# Reading a minibinder's interface with a thioredoxin family protein

The target is a thioredoxin family protein from Actinomycetota, possibly one domain of a longer chain. Its binding site consists mostly of loops, together with a short stretch of helix.

Target sequence: MSTQVTIQYFDGCPSWTLALENLEAAAREVGVQLEVTEQLVETSEDAERLGFVGSPTILLGGTDPFAPSEPRPALACRLFETPRGPSGSPTVAQLVTALRSAQSTPSG

The starting minibinder, 63 residues long: MKFDFEERGYRVEAEKIGNTWYIKVSDKDGNYMPGYFDARKKWSIERIIDVIIDLFEEYLARR

Here is the predicted structure of the unmutated complex.
């Protein structure tokens, strides 16, 4: 079983590599394989077309589990709120939760 | 609201637009990094700026 992941990023922001490292660590903890597509966003026009809300954007099966409440396209570095403070990436623990949510279909 | 100051040897320009802080860090060589953060979160802007500067230094080391 594999999880489709798209990492959208902006060249001026290095934090997407940390996000990928954390995601890979989270996938190991959950026990899933990832199929990762890296998508470079080069212009503000492309950001608007894609709905890119900043670098990195992590799409699990096409959905951003960290979507901001007021999404706005932005060709900029994104900061995530974590228990330890603002960071360029979600924590491994936050990604574990997101991956588990993406793997399960809650029975209602 | 807009601020323009120096921190850790870099120029920091911060502007609040709506509920979002947009922060640009730059150096004297013309390198820069734009970032943003949700202004409604409880983390101080000072802390956010340190994080963005850390990311900027990583960017400079990689280029």
């Amino acid at each position: 079983m594999s999880t489709q992941v798209t990492i959208q990023y902006f060249d001026g922001c290095p934090s997407w590599t940390l996000a990928l490292e954390n995601l890979e660590a989270a996938a190991r903890e959950v026990g899933v394989q990832l199929e990762v597509t890296e998508q470079l966003v080069e212009t503000s026009e492309d950001a608007e077309r894609l709905g890119f809300v900043g670098s990195p954007t992590i799409l699990l099966g096409g959905t951003d589990p960290f979507a901001p409440s007021e999404p706005r396209p932005a060709l900029a570095c994104r900061l995530f709120e974590t228990p330890r403070g603002p960071s360029g990436s979600p924590t491994v623990a936050q990604l574990v939760t997101a991956l588990r949510s993406a793997q399960s279909t809650p029975s209602g | 609201m807009k601020f323009d100051f120096e921190e850790r040897g870099y120029r920091v320009e911060a502007e609040k637009i709506g509920n979002t802080w947009y922060i640009k860090v730059s150096d004297k060589d013309g390198n820069y990094m734009p970032g943003y953060f949700d202004a409604r979160k409880k983390w101080s802007i000072e802390r956010i700026i340190d994080v963005i500067i850390d990311l900027f230094e990583e960017y400079l080391a990689r280029r």

All structures and binding outcomes here are computational predictions, not laboratory observations. Each round makes several changes to the baseline, the best binder so far, and they carry forward only if predicted binding improves.

## The binder's helix and the loop before it

In round 1, Phe37 to Val alters a fourth-strand residue that grazes target Leu79, and Arg62 to Met replaces a helix residue that rests on target Pro14 and hydrogen-bonds to Thr17. Would the binder lose grip?

No, its predicted grip stays about the same, and the baseline stands. Val37 meets target Leu79, while Met62 keeps target Pro14 but loses the hydrogen bond. That bond may contribute little.

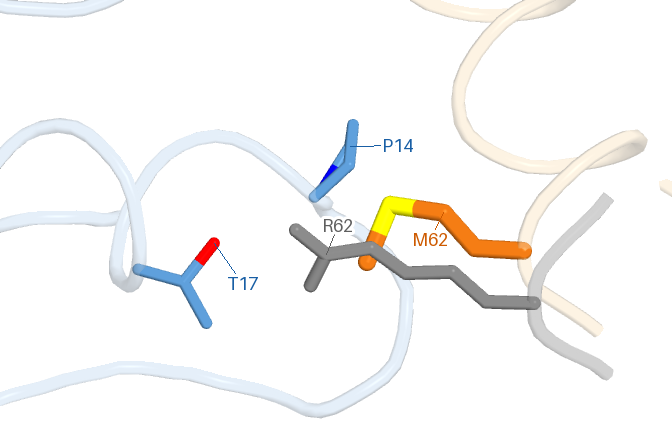
Arg62 to Met, with the old side chain gray, the new one orange, and target Pro14 and Thr17 blue. The close-ups each come from a single predicted structure, whose polar contacts are dashed; only those that persist from model to model count as bonds in the text.

Round 2 makes Tyr22 to Phe and Arg40 to Tyr. Tyr22 brushes target Arg72, while Arg40 hydrogen-bonds to target Ser69 and forms a salt bridge with Glu70. How does the variant compare in affinity?

It closely matches the baseline in predicted affinity and is set aside. Phe22 has no lasting contact, and Tyr40 only skims target Leu79. The lost polar links seem dispensable, perhaps because water competes for them.

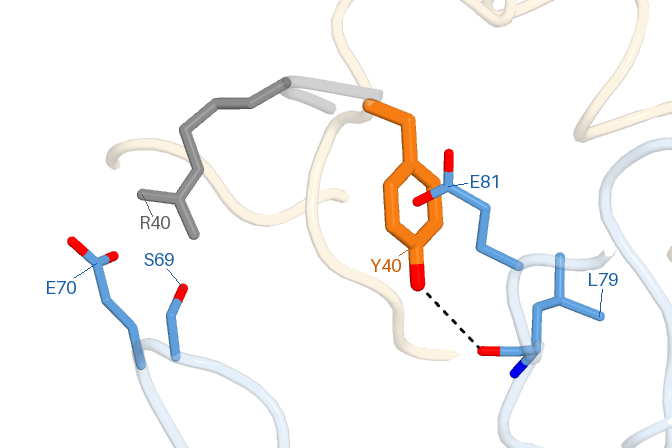
Arg40 to Tyr, with target Ser69, Glu70, Leu79 and Glu81.

Round 3 combines Phe37 to Asn, beside target Leu79, with Arg40 to Glu, reversing the charge that pairs with target Glu70. How would you characterise the outcome?

Predicted binding is essentially unchanged, so the baseline stays. Asn37 hardly reaches target Leu79, and Glu40 finds no steady partner. Neither position appears to bear much load in this baseline.

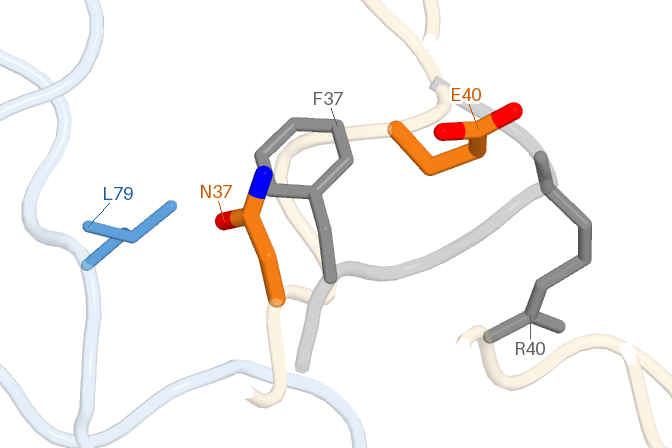
Arg40 to Glu and Phe37 to Asn near target Leu79, with the old binder laid onto the new pose.

Round 4 makes Ile17 to Arg, Arg47 to Trp and Arg62 to Lys. Ile17 grazes target Arg72, Arg47 touches target Pro86 and hydrogen-bonds to the Arg84 backbone, and Arg62 meets target Pro14 and Thr17. Is the target held more firmly?

No, about as firmly in the model, and nothing is kept. Arg17 has no stable contact, Trp47 lies against target Gly85 and Pro86, and Lys62 preserves the bond to target Thr17. The tryptophan's broad surface may offset the lost backbone bond.

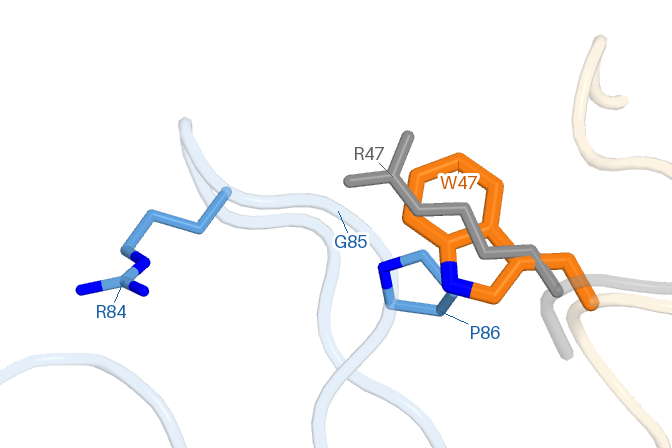
Arg47 to Trp, with target Arg84, Gly85 and Pro86.

## The fourth strand and the helix face beside it

Round 5 makes Gly35 to Ala and Leu55 to Ile. Both old residues make only glancing contact, Gly35 with target Ala76 and Cys77, and Leu55 with target Pro14, Ser15, Leu79 and Gly88. Does the pair help or hurt?

It helps predicted binding, and this becomes the baseline. Ala35 settles against target Cys77, and Ile55 against target Pro14. An added methyl group and a shifted branch plausibly make loose contacts snug, though their contributions cannot be separated.

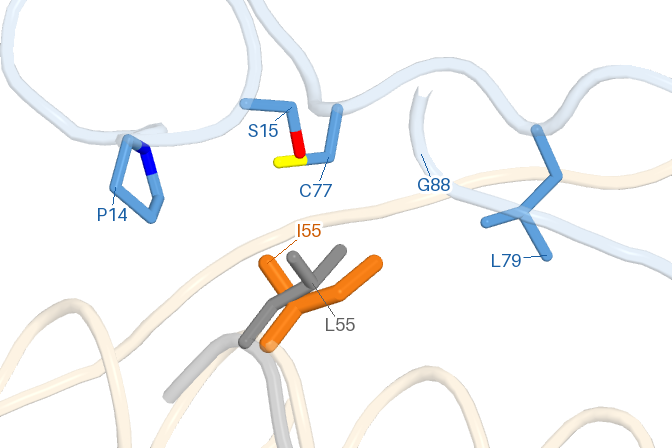
Leu55 to Ile, with target Pro14, Ser15, Cys77, Leu79 and Gly88.

Round 6 tries Tyr22 to Gln, Lys41 to Gln and Arg47 to Glu. Tyr22 skims target Arg72, Lys41 forms a salt bridge with target Glu81, and Arg47 meets target Pro86 and the Arg84 backbone. What would you anticipate?

Essentially no difference is predicted, and the baseline remains. Gln22 still skims target Arg72, Gln41 touches target Glu81, and Glu47 touches target Pro86. The salt bridge and backbone bond vanish, suggesting that neither is essential.

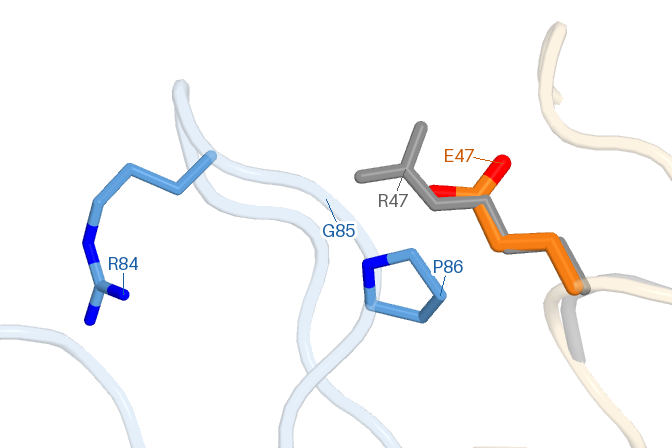
Arg47 to Glu, with target Arg84, Gly85 and Pro86.

Round 7 makes Tyr36 to Ile, Ala39 to Ser and Trp43 to Tyr. Tyr36 contacts target Val53, Ala74 and Arg78 and hydrogen-bonds to the Val53 and Cys77 backbones. Ala39 has no steady partner, and Trp43 covers target Glu81, Gly85 and Pro86. Would the grip loosen?

No, the predicted grip tightens greatly, and all three changes join the baseline. Ile36 rests on target Ala76 and Arg78 and pairs backbone to backbone with both Cys77 and Leu79. Ser39 and Tyr43 each hydrogen-bond to target Glu81, which binder Phe37 now also contacts. Isoleucine favors strand geometry and may extend the pairing, while hydroxyl groups suit a carboxylate, but the gain belongs to the three together.

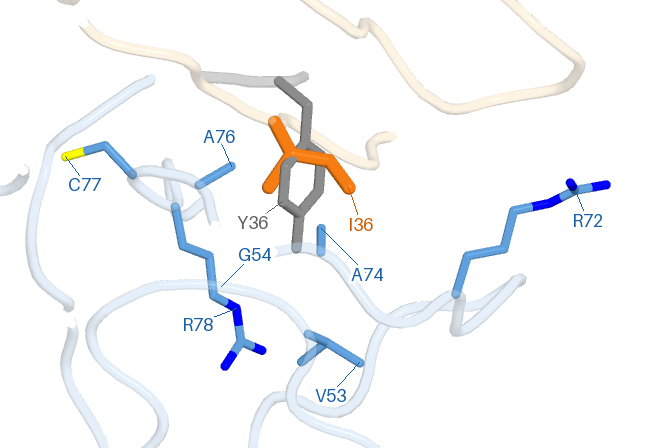
Tyr36 to Ile, with target residues including Val53, Ala74, Ala76, Cys77 and Arg78.

Round 8 makes Val51 to Met, where valine sits on target Leu79 and Pro86, and Ile55 to Val, where isoleucine meets target Pro14. How does affinity compare?

It falls far short of the baseline in the prediction. The pose shifts, with Met51 on target Gly85 and Pro86 and Val55 on target Leu79. Binder positions 55 and 58 both lose target Pro14. Lengthening one side chain while shortening its neighbor probably unseats the helix.

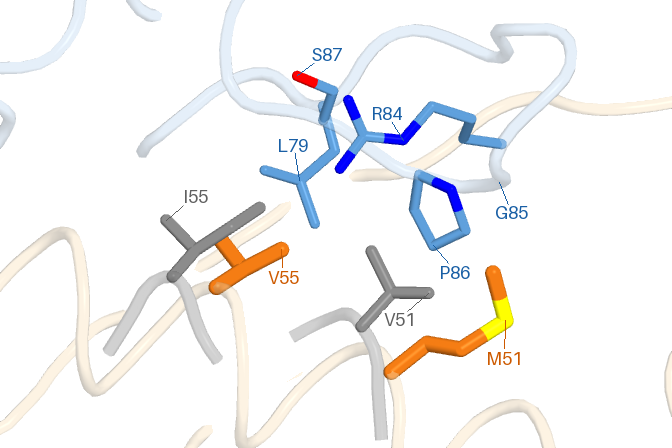
Ile55 to Val and Val51 to Met near target Leu79 and Arg84 through Ser87, with the old binder laid onto the new pose.

Round 9 makes Pro34 to Leu and Ile36 to Glu. Pro34 contacts target Phe10 and Ala76, Ile36 contacts target Ala76 and Arg78, and both pair with the target backbone. How would you describe the result?

Predicted binding is severely impaired, and the pose moves. Leu34 keeps target Phe10 and adds a backbone bond to Gly12, but Glu36 retains only target Ala76, losing its bonds to Cys77 and Leu79. Disrupted strand pairing is a likely cause.

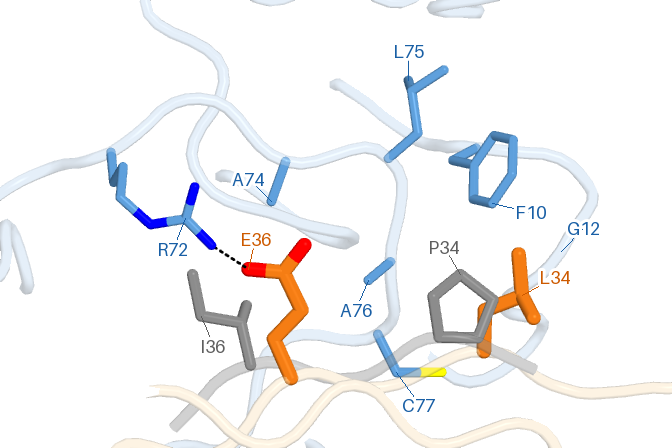
Ile36 to Glu and Pro34 to Leu, with target residues including Phe10, Gly12, Ala76 and Cys77.

## Around target Leu79, Glu81 and Pro86

Round 10 makes Phe37 to Val and Arg47 to Phe. Phe37 now spans target Leu79, Glu81 and Pro86, while Arg47 bonds to the target Arg84 backbone. Is the target bound more firmly?

No, far less firmly in the model. Val37 reaches only target Leu79, and Phe47 lies on target Pro86. Binder Ile36 loses its bond to target Leu79, as does binder Ser39 to target Glu81. Valine is tolerated in round 1, so the ring may matter only once its surroundings engage the target.

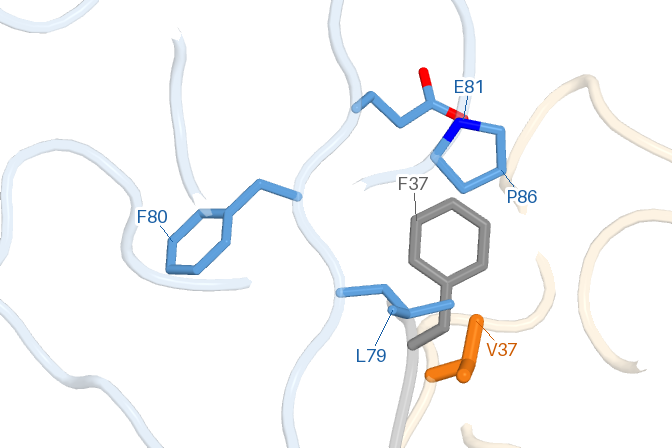
Phe37 to Val, with target Leu79, Phe80, Glu81 and Pro86.

Round 11 pairs Pro34 to Val, at target Phe10 and Ala76, with Phe37 to Leu, at target Leu79, Glu81 and Pro86. Does this help or hurt?

It hurts predicted binding badly. Val34 keeps target Ala76 and its backbone pairing but loses Phe10. Leu37 keeps target Leu79 and Pro86, yet both it and binder Tyr43 let go of target Glu81. Hydrophobic character alone seems insufficient without the original shapes.

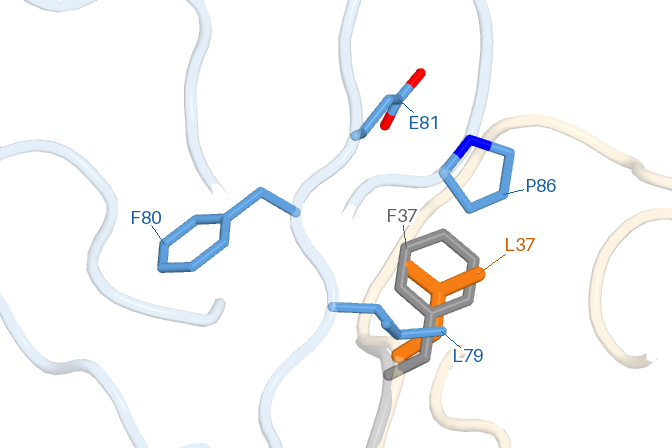
Phe37 to Leu, with target Leu79, Phe80, Glu81 and Pro86.

Round 12 makes Ala35 to Trp, where alanine touches target Cys77, and Val51 to Leu, where valine touches target Leu79 and Pro86. What would you expect?

A steep decline is predicted. Trp35 spreads over target Cys77, Arg78 and Leu79, and Leu51 keeps valine's partners, but binder Glu58 and Arg62 lose their respective links to target Pro14 and Thr17. Extra bulk may prop the helix away from the target.

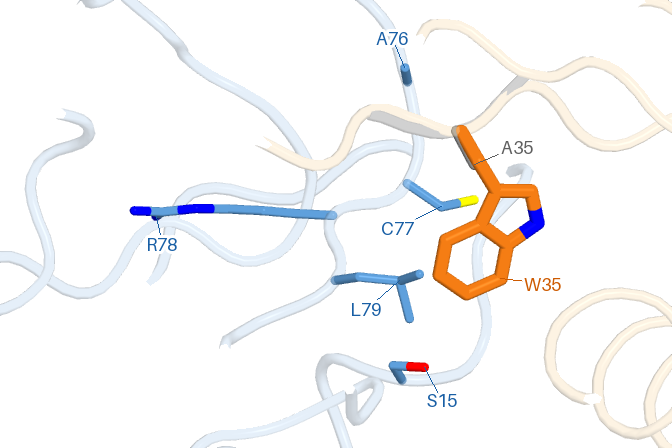
Ala35 to Trp, with target Ser15 and Ala76 through Leu79.

Round 13 makes Thr20 to Ile, Val51 to Ile and Glu58 to Ala. Thr20 has no regular partner, Val51 meets target Leu79 and Pro86, and Glu58 leans on target Pro14. Would the binder lose grip?

Yes, its predicted grip loosens. Ile20 grazes target Glu70 and Arg72, Ile51 keeps only target Pro86, and Ala58 scarcely reaches target Pro14. Thinner packing along the helix is a plausible explanation.

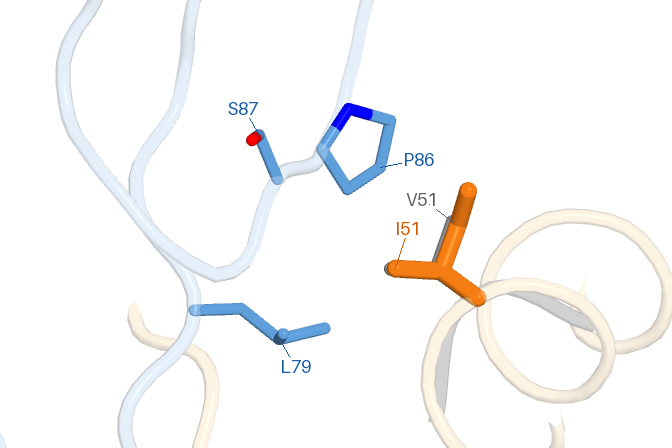
Val51 to Ile, with target Leu79, Pro86 and Ser87.

Round 14 combines Phe37 to Leu, at target Leu79, Glu81 and Pro86, with Tyr59 to Trp, at target Gly12 and Pro14. How does this compare with the baseline?

Its predicted affinity falls short. Trp59 adds contact with target Cys13 and a hydrogen bond to the Asp11 backbone, but binder Leu37 and Tyr43 again lose target Glu81. The repeat of round 11's pattern suggests that the phenylalanine ring helps organize this corner.

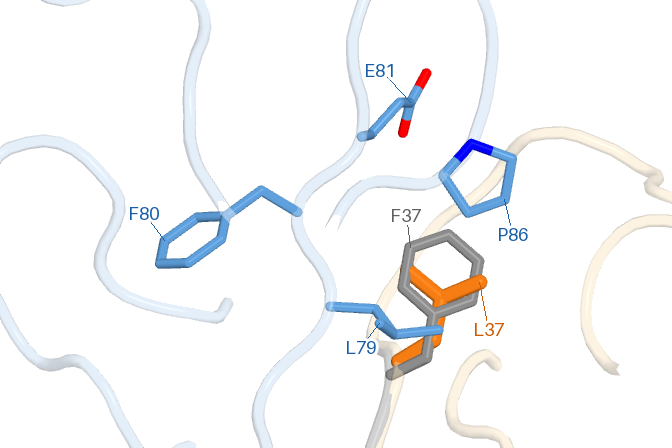
Phe37 to Leu beside target Leu79, Phe80, Glu81 and Pro86.

Round 15 makes Phe37 to Tyr, Tyr43 to Lys and Ile55 to Glu. Both old rings contact target Glu81 and Pro86, and Ile55 rests on target Pro14. How would you characterise the effect?

Computed binding is greatly impaired. Tyr37 hydrogen-bonds to target Glu81, but binder Ser39 no longer does, and Lys43 merely touches it. Glu55 trades target Pro14 for bonds to Ser15 and the Gly88 backbone. These bonds probably cannot repay the lost packing and the cost of drawing a charge out of water.

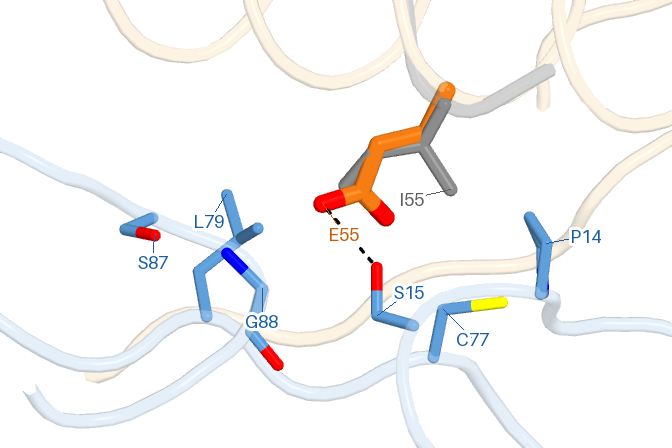
Ile55 to Glu, with target residues including Pro14, Ser15, Leu79 and Gly88.

Round 16 again tries Phe37 to Tyr, at target Leu79, Glu81 and Pro86, now with Arg40 to Ser, where arginine just brushes target Ser69. Is the hold firmer?

No, the modelled hold is far weaker. Tyr37 bonds to target Glu81 and leaves Pro86, binder Tyr43 switches from target Glu81 to the Thr82 backbone, and Ser40 has no lasting contact. Since position 40 tolerates earlier replacements, a competing hydroxyl at 37 is the likelier cause, though it is not tested alone.

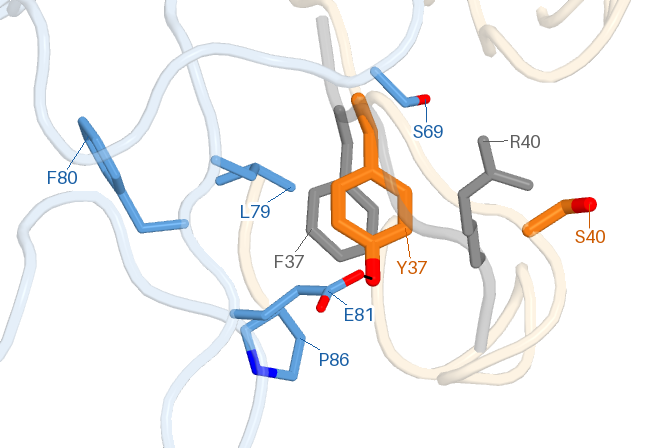
Phe37 to Tyr and Arg40 to Ser, with target Ser69, Leu79, Phe80, Glu81 and Pro86.

## Target Pro14 and the loop around target Pro68

Round 17 makes Arg47 to Gln, where arginine bonds to the target Arg84 backbone, and Ile55 to Met, where isoleucine meets target Pro14. Does that help or hurt?

It hurts predicted binding. Gln47 has no steady contact, and Met55 turns to target Leu79 and Gly88. Rounds 4 and 6 give up the arginine's bond without evident cost, so the loss of target Pro14 looks more important.

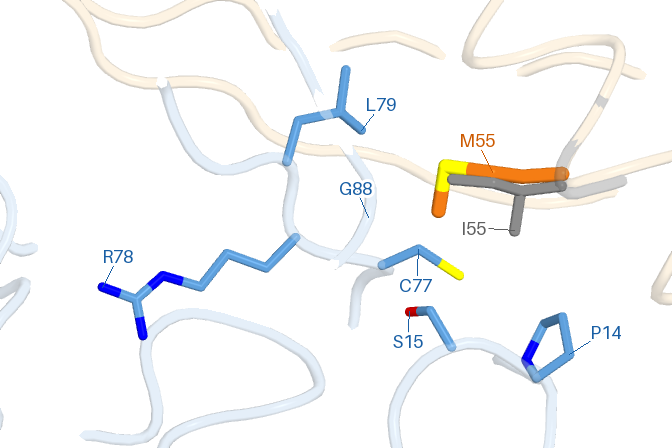
Ile55 to Met, with target residues including Pro14, Leu79 and Gly88.

Round 18 makes Asp38 to Leu, Ile55 to Thr and Glu58 to Asp. Asp38 touches target Pro68 and bonds to the Ser69 backbone, while the other two rest on target Pro14. What would you anticipate?

A large drop in binding is predicted. Leu38 keeps target Pro68 but lacks the hydrogen bond, Thr55 loses steady contact, and Asp58 hardly reaches target Pro14. The smaller helix side chains probably leave that proline poorly covered.

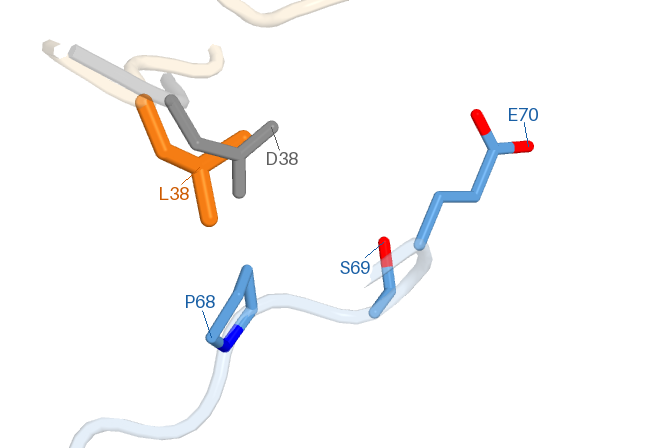
Asp38 to Leu, with target Pro68, Ser69 and Glu70.

Round 19 makes Thr20 to Val, at a position with no regular partner, and Asp38 to Asn, where aspartate meets target Pro68 and the Ser69 backbone. Would the grip loosen?

No, the predicted grip tightens, and both changes are kept. Val20 grazes target Arg72, while Asn38 keeps target Pro68 and bonds to the Glu70 backbone. Binder Ile36 also gains target Ala74, and binder Val51 gains target Ser87. A neutral amide may suit this glutamate-bearing loop better than a negative charge, although Val20 could contribute too.

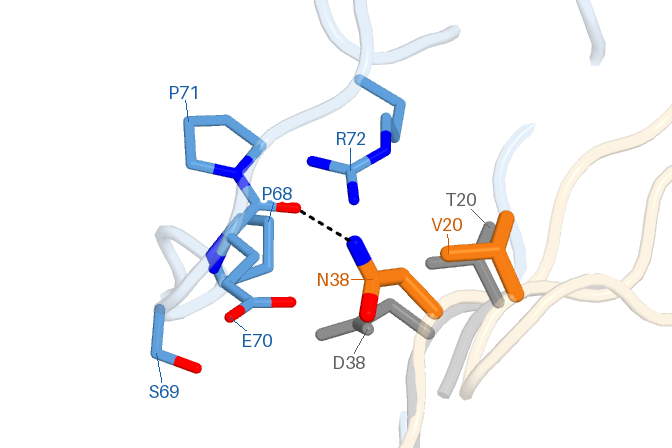
Asp38 to Asn and Thr20 to Val, with target Pro68 through Arg72.

## The whole interface

The best design comes from round 19 and is predicted to bind far better than the start, with a confidently modelled interface. It carries Thr20 to Val, Gly35 to Ala, Tyr36 to Ile, Asp38 to Asn, Ala39 to Ser, Trp43 to Tyr and Leu55 to Ile.

Its sequence: MKFDFEERGYRVEAEKIGNVWYIKVSDKDGNYMPAIFNSRKKYSIERIIDVIIDIFEEYLARR

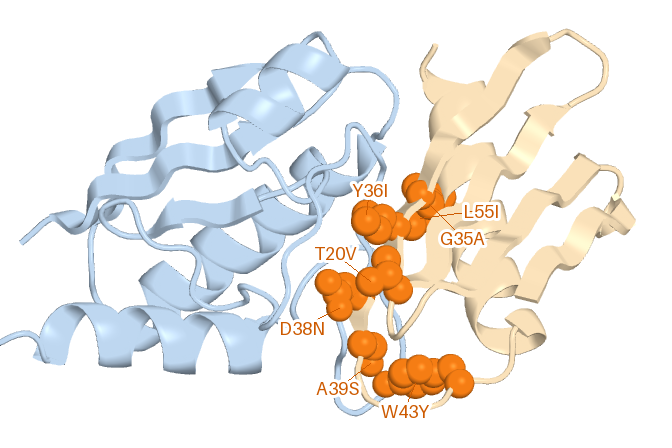
The final complex, with the target pale blue, the binder pale orange, and side chains that differ from the start as orange spheres.

The predictions favor a binder strand that pairs with the backbone of target Cys77 and Leu79, with proline at 34, a small alanine at 35 and a branched isoleucine at 36. Around target Glu81, they favor phenylalanine at binder position 37 and hydroxyl donors at 39 and 43. A neutral hydrogen-bonding side chain at 38 appears to suit the loop around target Pro68.

On the binder helix, they favor closely fitted hydrophobic residues: Val51 against target Leu79 and Pro86, and Ile55 against target Pro14, with binder Glu58 and Tyr59 alongside. Because changes come in groups, each single-position preference is an inference. The charged side chains at binder positions 40, 41, 47 and 62 look more negotiable.

The predictions argue against extra bulk at binder positions 35 and 51, negative charge at 36 or 55, and replacing Phe37 once it engages target Glu81. They also disfavor gaining a new contact at the expense of the strand pairing, the bonds to target Glu81 or the cover over target Pro14.